# Substitutions in a nanobody directed at a PIN domain protein

The target was a PIN domain-containing protein from Pseudomonadota.

Target sequence: MRTIYLDMCCFNRPYDDQTQTRIRLETQAKLELQDHVKAGSCHLLWSAALDYECSRNPYPDNQLAITQWRWLAKKIIEAGPEVVALAKPMLENGIKSYDALHVASAIAGGADFFVTTDDRLLKNLRRQGMHNAYLPTDALAILENWYEN

Starting nanobody, numbered sequentially along the chain: QVQLVESGGGLVQAGDSLRLSCAASGRTFGINAMAWFRQAPGKEREFVAAIILILDVAYYADSVRGRFTISKDNAKNTVNLRMNSLKSEDTAIYYCAAVAGDVNAKEIDEANYDYWGQGTQVTVSS

Backbone model:
Amino acid sequence: MRTIYLDMCCFNRPYDDQTQTRIRLETQAKLELQDHVKAGSCHLLWSAALDYECSRNPYPDNQLAITQWRWLAKKIIEAGPEVVALAKPMLENGIKSYDALHVASAIAGGADFFVTTDDRLLKNLRRQGMHNAYLPTDALAILENWYEN
Amino acid sequence: QVQLVESGGGLVQAGDSLRLSCAASGRTFGINAMAWFRQAPGKEREFVAAIILILDVAYYADSVRGRFTISKDNAKNTVNLRMNSLKSEDTAIYYCAAVAGDVNAKEIDEANYDYWGQGTQVTVSS
């Protein structure tokens, strides 16, 4: 069974401007990943980074809806020494502090997929040799075996 | 708005230690990094040290690495700079600075810091 980590931009996607086709498609793909978590067909990780960013959300209804997913998480990753050690080289390679904390938490938690809608982060992670970072649509396609041939 | 207030400056002898503190007040929830800069007479302001608060990760200018230590005190919303083995070259006004936006290590010494304190004088006599 696969384990996924969704960063905050993924959780926020339904609240972004849905008049943009890419945002609508990414929203739907992210919602389908979350349906797999509800159904028990994949595991979700949560983290202190997600807790912190949820607490900063200026929209209370959005904050409440997103934080409900914490209760379905298999594990909640604390920002302890292992996570900080994983994050430090990412910071030194130009990844911003909260992004580095999300990615480090996903690695420490054993995520099979790190899912983000941030193109710059995704490109940077791949340059650093991390090949399990995906856009929501790609993560869904892999999880559901769309391209077995 | 965020206000930064430095304290702990003074006159010391070469070889002595000194501890600076920076207290942050106001809407500090969104502050992601805090730093110390210094400016000696007739010179440009220069980076000394910074800390990324959520990760508790510190960065130092080469001239102070091994002698100075930056740390945070979460309970007091303060950042401290412990300065050991002070030299006359360390004489300067020391400024505390903070950034509200997210940061990365490559930019920590050149970032556009949003908030600045008034500075505290450190004088090291030989």

All structures and outcomes here were predicted by computation, and none was tested experimentally.

## CDR contacts along the target helices

Round 1 combined L55Y and N104D, which impaired predicted binding. In the starting design, binder L55 lay against the nonpolar target residues V84, A87, L91 and L101, while binder N104 touched target G94. Tyrosine may have been too large for that patch, but the variant could not be placed reliably, and either substitution could have been responsible.

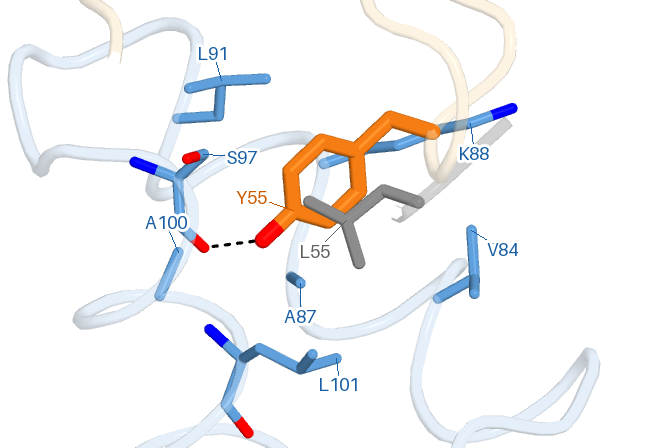
L55Y beside target V84, A87, L91 and L101, with the old side chain gray, the new one orange and target residues blue. The close-ups each come from a single predicted structure, whose polar contacts are dashed; the description keeps to bonds found in a majority of the models.

With N32Y, L55N and V57G in round 2, the binder was predicted to fall far short of the starting design. Binder N32 had rested on target Y98, and binder V57 on target K88. No dependable pose emerged, although a polar group at 55 and no side chain at 57 would plausibly weaken hydrophobic packing.

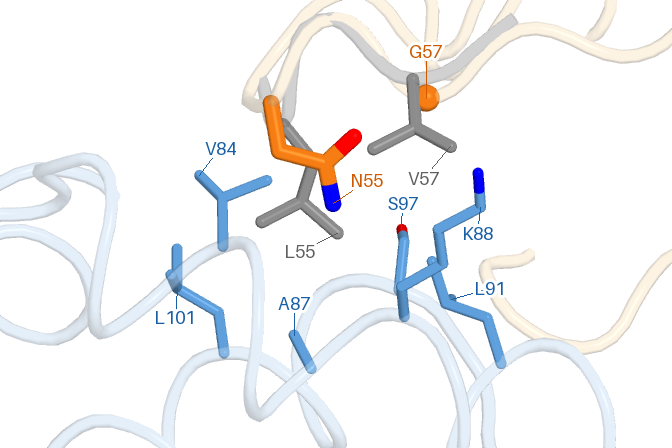
L55N and V57G, overlaid on the earlier pose, near target V84, A87, K88 and L91.

When D102E was applied in round 3, modelled binding was reduced. Binder D102 had fitted against target K96, S97 and Y98, hydrogen bonding to the S97 side chain and the backbone of S97 and Y98. Glutamate kept the charge but added a methylene group, so length probably mattered, though the new geometry remained uncertain.

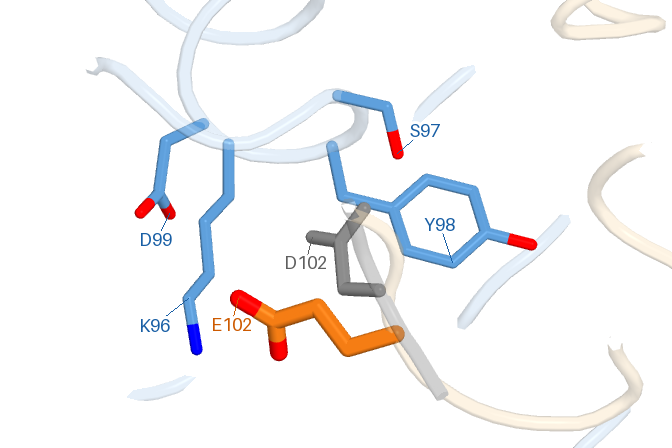
D102E beside target K96, S97, Y98 and D99.

## The rim of the interface

In round 4, predicted binding with V57I and A100E improved, and this variant replaced the starting design as the current lead. Binder I57 kept the contact with target K88 and also reached target V84. Binder A100 had grazed target R56, whereas E100 found no stable partner. The extra nonpolar contact was a plausible cause, but the substitutions were not separated.

Elsewhere, binder F29 gained a backbone hydrogen bond to target R56, binder A105 lost its backbone bond to target L91, and binder D102 came near the like charge of target D99.

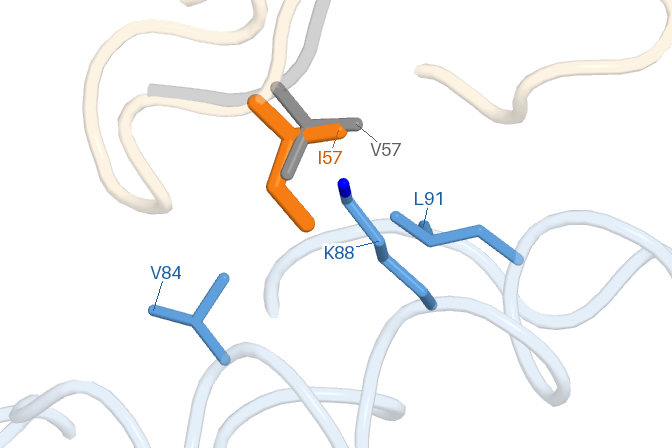
V57I beside target V84, K88 and L91.

The binder of round 5, with G30S, D56N and V99I, was predicted to bind more strongly and became the current lead. Binder S30 only brushed target R56, as glycine had, and binder positions 56 and 99 made no lasting contact before or after. The backbone bond between binder A105 and target L91 returned, perhaps through an indirect effect on loop shape.

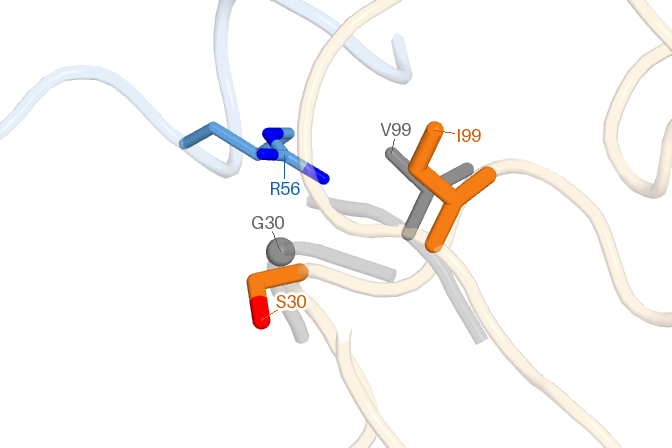
G30S and V99I, shown with target R56.

## CDR2 beside target K88 and L91

Round 6 introduced I52L, I57Y and V103F, and computed affinity declined sharply from the current lead. Binder I52 had packed against target L91, and binder I57 against target V84 and K88, while binder V103 had shared a backbone hydrogen bond with target S97. Altered branching and added aromatic bulk may have crowded these sites, but there was no trustworthy pose to confirm it.

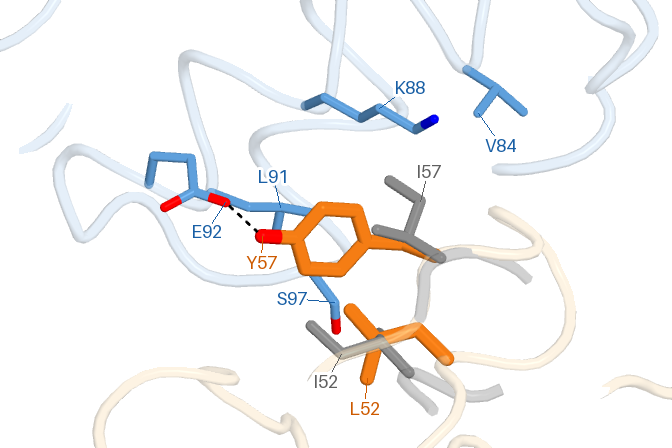
I57Y and I52L near target V84, K88, L91 and S97.

For I52V and I57M in round 7, the model gave greatly impaired binding. The shorter binder V52 nearly lost touch with target L91. Binder M57 left target V84 and lay along K88, L91 and E92. Binder L55 also lost its packing against target A87 and S97, and binder F29 its bond to target R56. Both substitutions preserved nonpolar character, which suggested that shape mattered too.

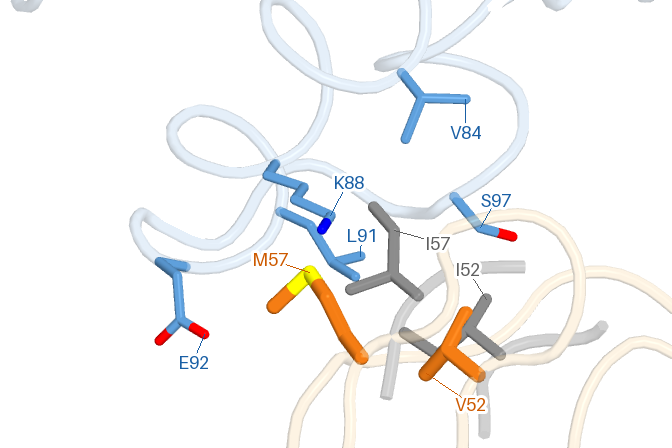
I57M and I52V beside target V84, K88, L91 and E92.

## CDR3 along the target loop and its flanks

Round 8 tried D102E again, now on the current lead, and the variant was predicted to underperform it by a wide margin. Binder E102 kept the hydrogen bonds to target S97 and Y98, but no longer packed against S97 and sat near the negative target D99. Binder K106 gained contact with target E92, while binder N104 lost target G94 and binder A105 lost both target E92 and its bond to target L91. The longer side chain may have kept its hydrogen bonds at the expense of the neighbouring loop.

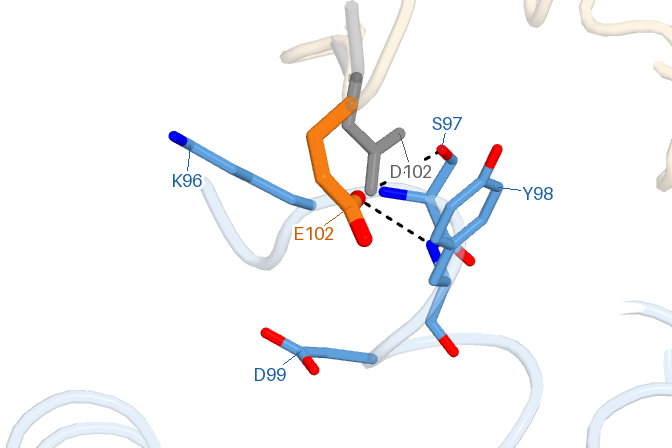
D102E among target K96, S97, Y98 and D99.

With A105L applied in round 9, expected binding was greatly reduced. Like alanine, binder L105 touched target L91 and E92 and bonded to the L91 backbone. Binder D102 lost its packing against target S97. Leucine's bulk may have strained the loop, but these small contact changes did not explain so large a loss.

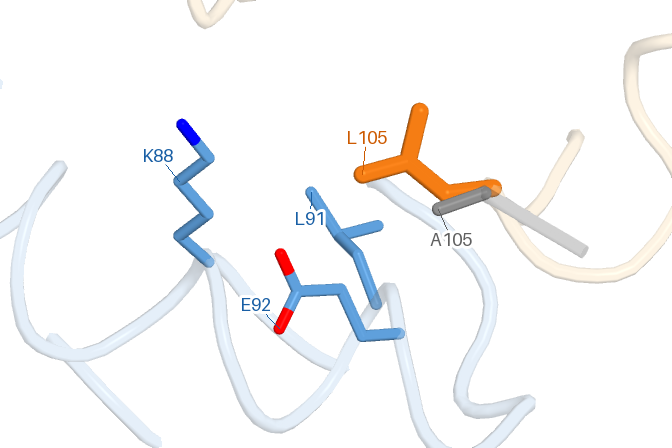
A105L beside target K88, L91 and E92.

In round 10, modelled binding with A105N worsened. Binder N105 still met target L91 and E92, but the backbone hydrogen bond disappeared, and binder K106 lost contact with target N93. A new hydrogen bond from binder N32 to target R56 apparently did not compensate. Asparagine, too, may have needed more room than the site offered.

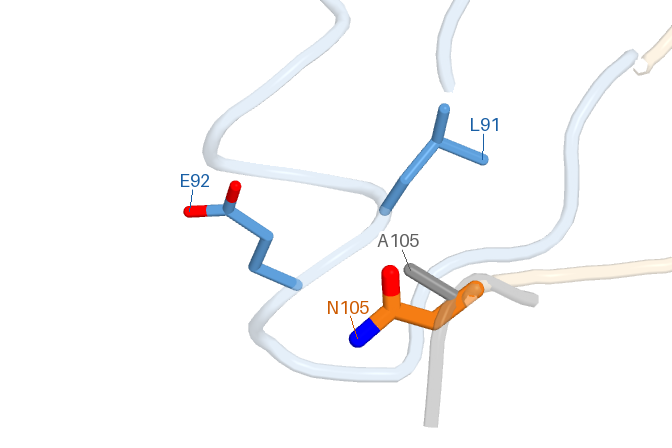
A105N next to target L91 and E92.

The binder with A105S, in round 11, was comparable to the current lead in predicted strength, and alanine was retained. Binder S105 touched target L91 and hydrogen bonded to its backbone, in place of the earlier bond between backbones. Its contact with target E92 was lost, as was that of binder K106 with target N93. Beside the leucine and asparagine results, this suggested that size mattered more here than polarity.

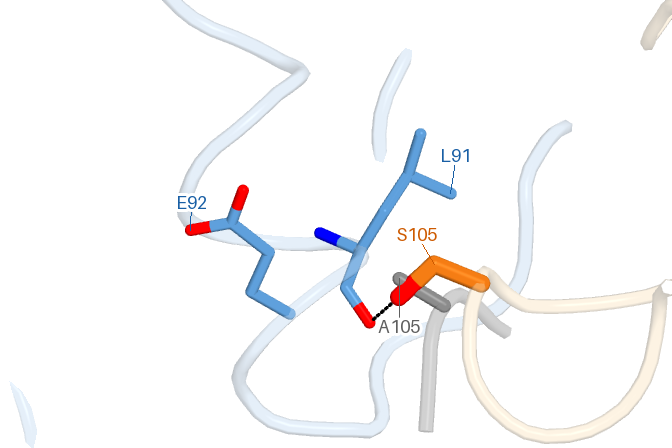
A105S next to target L91 and E92.

Round 12 paired D102G with A105Q, and predicted affinity fell steeply. Glycine removed the carboxylate that had engaged target S97 and Y98, while glutamine replaced the small side chain facing target L91 and E92 with a long one. Either could have done the damage, and the model settled on no clear pose.

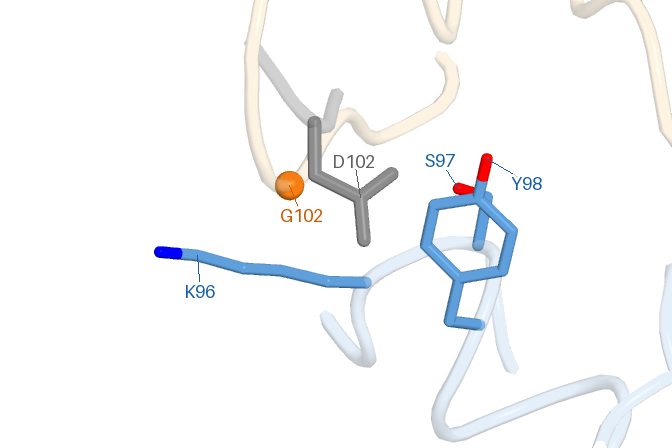
D102G near target K96, S97 and Y98.

In round 13, the calculation for L55K and N104F indicated severely impaired binding. Binder L55 had nestled among target A87, L91, S97 and L101, a largely nonpolar site where burying a charge would probably be costly. Binder N104 had lain against target G94, where a phenyl ring might not fit. Without a reliable pose, both explanations stayed tentative.

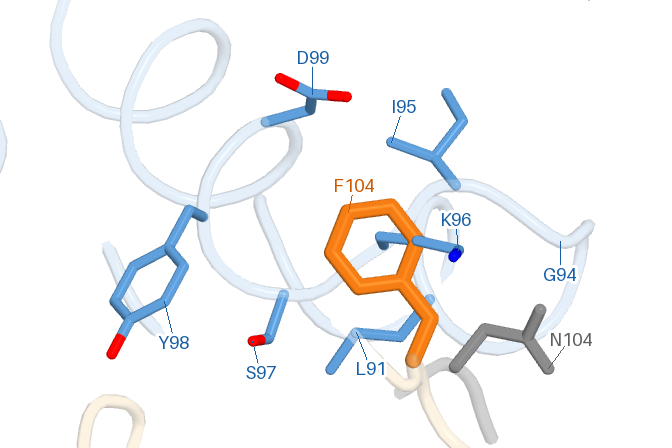
N104F, overlaid on the earlier pose, near target G94, I95 and K96.

## Charged positions in and around the interface

With D109R in place in round 14, the binder was predicted to far outbind the current lead, and it took that role. Neither side chain at binder position 109 made steady contact with the target. Binder I52 gained packing against target S97, while binder L55 lost target L91 and binder K106 lost target N93. These contacts did not account for the gain. Reversing the charge may have altered the shape of CDR3 or its longer-range electrostatics.

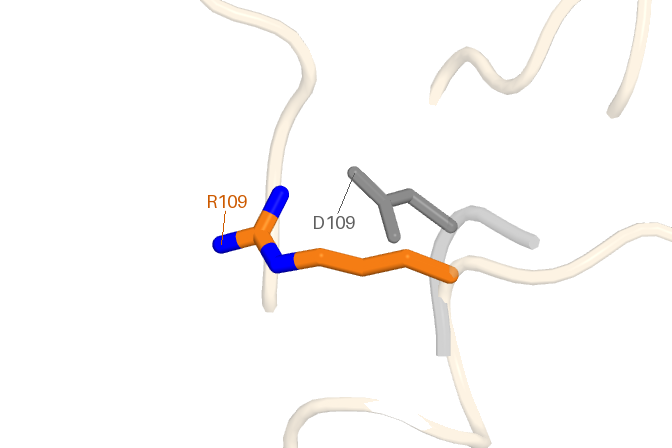
D109R, with no target residue close enough to be drawn.

When round 15 applied D102Y, computed binding was reduced. Binder Y102 still touched target K96 and Y98 and formed a hydrogen bond to target E53, but gave up aspartate's bonds to target S97 and Y98. Target S97 also lost a hydrogen bond from binder N32 and packing from binder L55. The new bond seemed a poor exchange for that network.

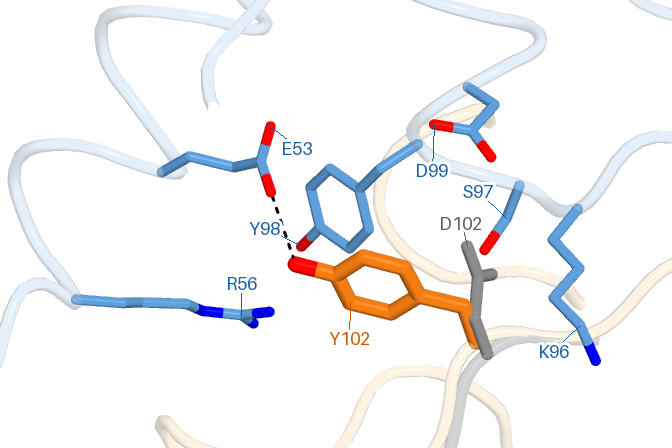
D102Y among target E53, K96, S97 and Y98.

In round 16, predicted binding with Y59R, N104D and E107Q worsened greatly. Binder Y59 had only skimmed target L91 and E92; R59 formed a salt bridge with E92 but approached the positive target K88. Binder D104 moved to target K96, giving up asparagine's packing and hydrogen bond at target G94. Binder Q107 lost glutamate's salt bridge to target K96.

Binder N32 also switched its hydrogen bond from target S97 to Y98, and binder I52 and L55 lost target S97 and A87, respectively. Together, these changes probably outweighed the new salt bridge.

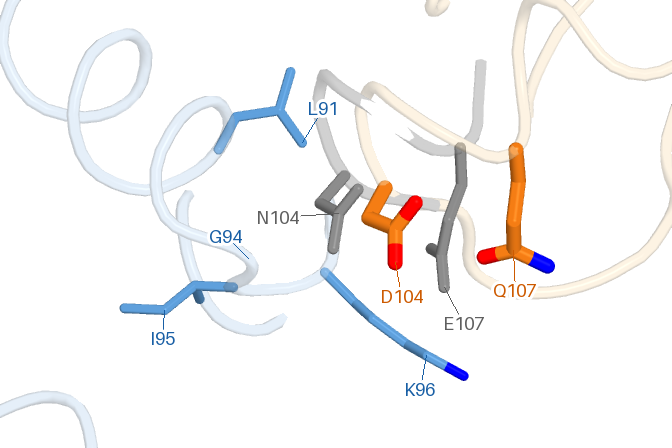
N104D and E107Q beside target G94, I95 and K96.

## The interface as a whole

The best design came from round 14. It carried G30S, D56N, V57I, V99I, A100E and D109R, had a confidently modelled interface, and was predicted to bind far better than the start.

Final sequence: QVQLVESGGGLVQAGDSLRLSCAASGRTFSINAMAWFRQAPGKEREFVAAIILILNIAYYADSVRGRFTISKDNAKNTVNLRMNSLKSEDTAIYYCAAIEGDVNAKEIREANYDYWGQGTQVTVSS

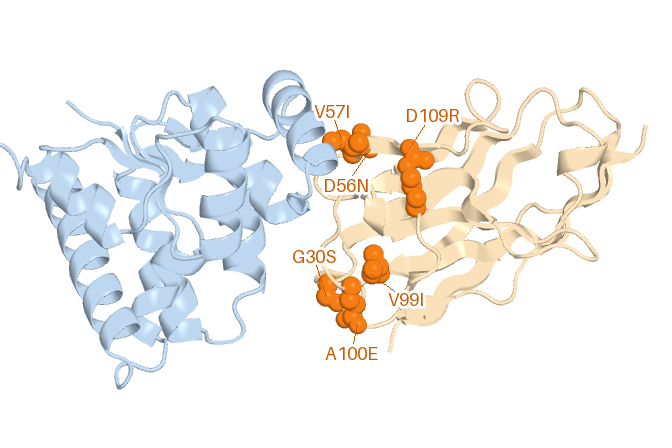
The final complex, with the target pale blue, the binder pale orange and side chains that differ from the start as orange spheres.

The predictions favored aliphatic CDR2 side chains against the target helices: binder I52 on target L91, binder I54 on target Y52, Y98 and L101, binder L55 on target A87 and L101, and binder I57 on target V84 and K88. Variants with aromatic, polar or charged residues at binder position 55, or glycine, tyrosine or methionine at 57, fared worse, though always alongside other substitutions.

In CDR3, they favored aspartate at 102, hydrogen bonded to target S97 and Y98, and a small residue, alanine or serine, at 105 beside target L91. The clearest things to avoid were glutamate or tyrosine at binder position 102 and leucine or asparagine at 105. Less directly, they supported keeping binder N104 against target G94 and binder E107 paired with target K96. Finally, they strongly favored arginine over aspartate at binder position 109, even though it made no steady contact with the target.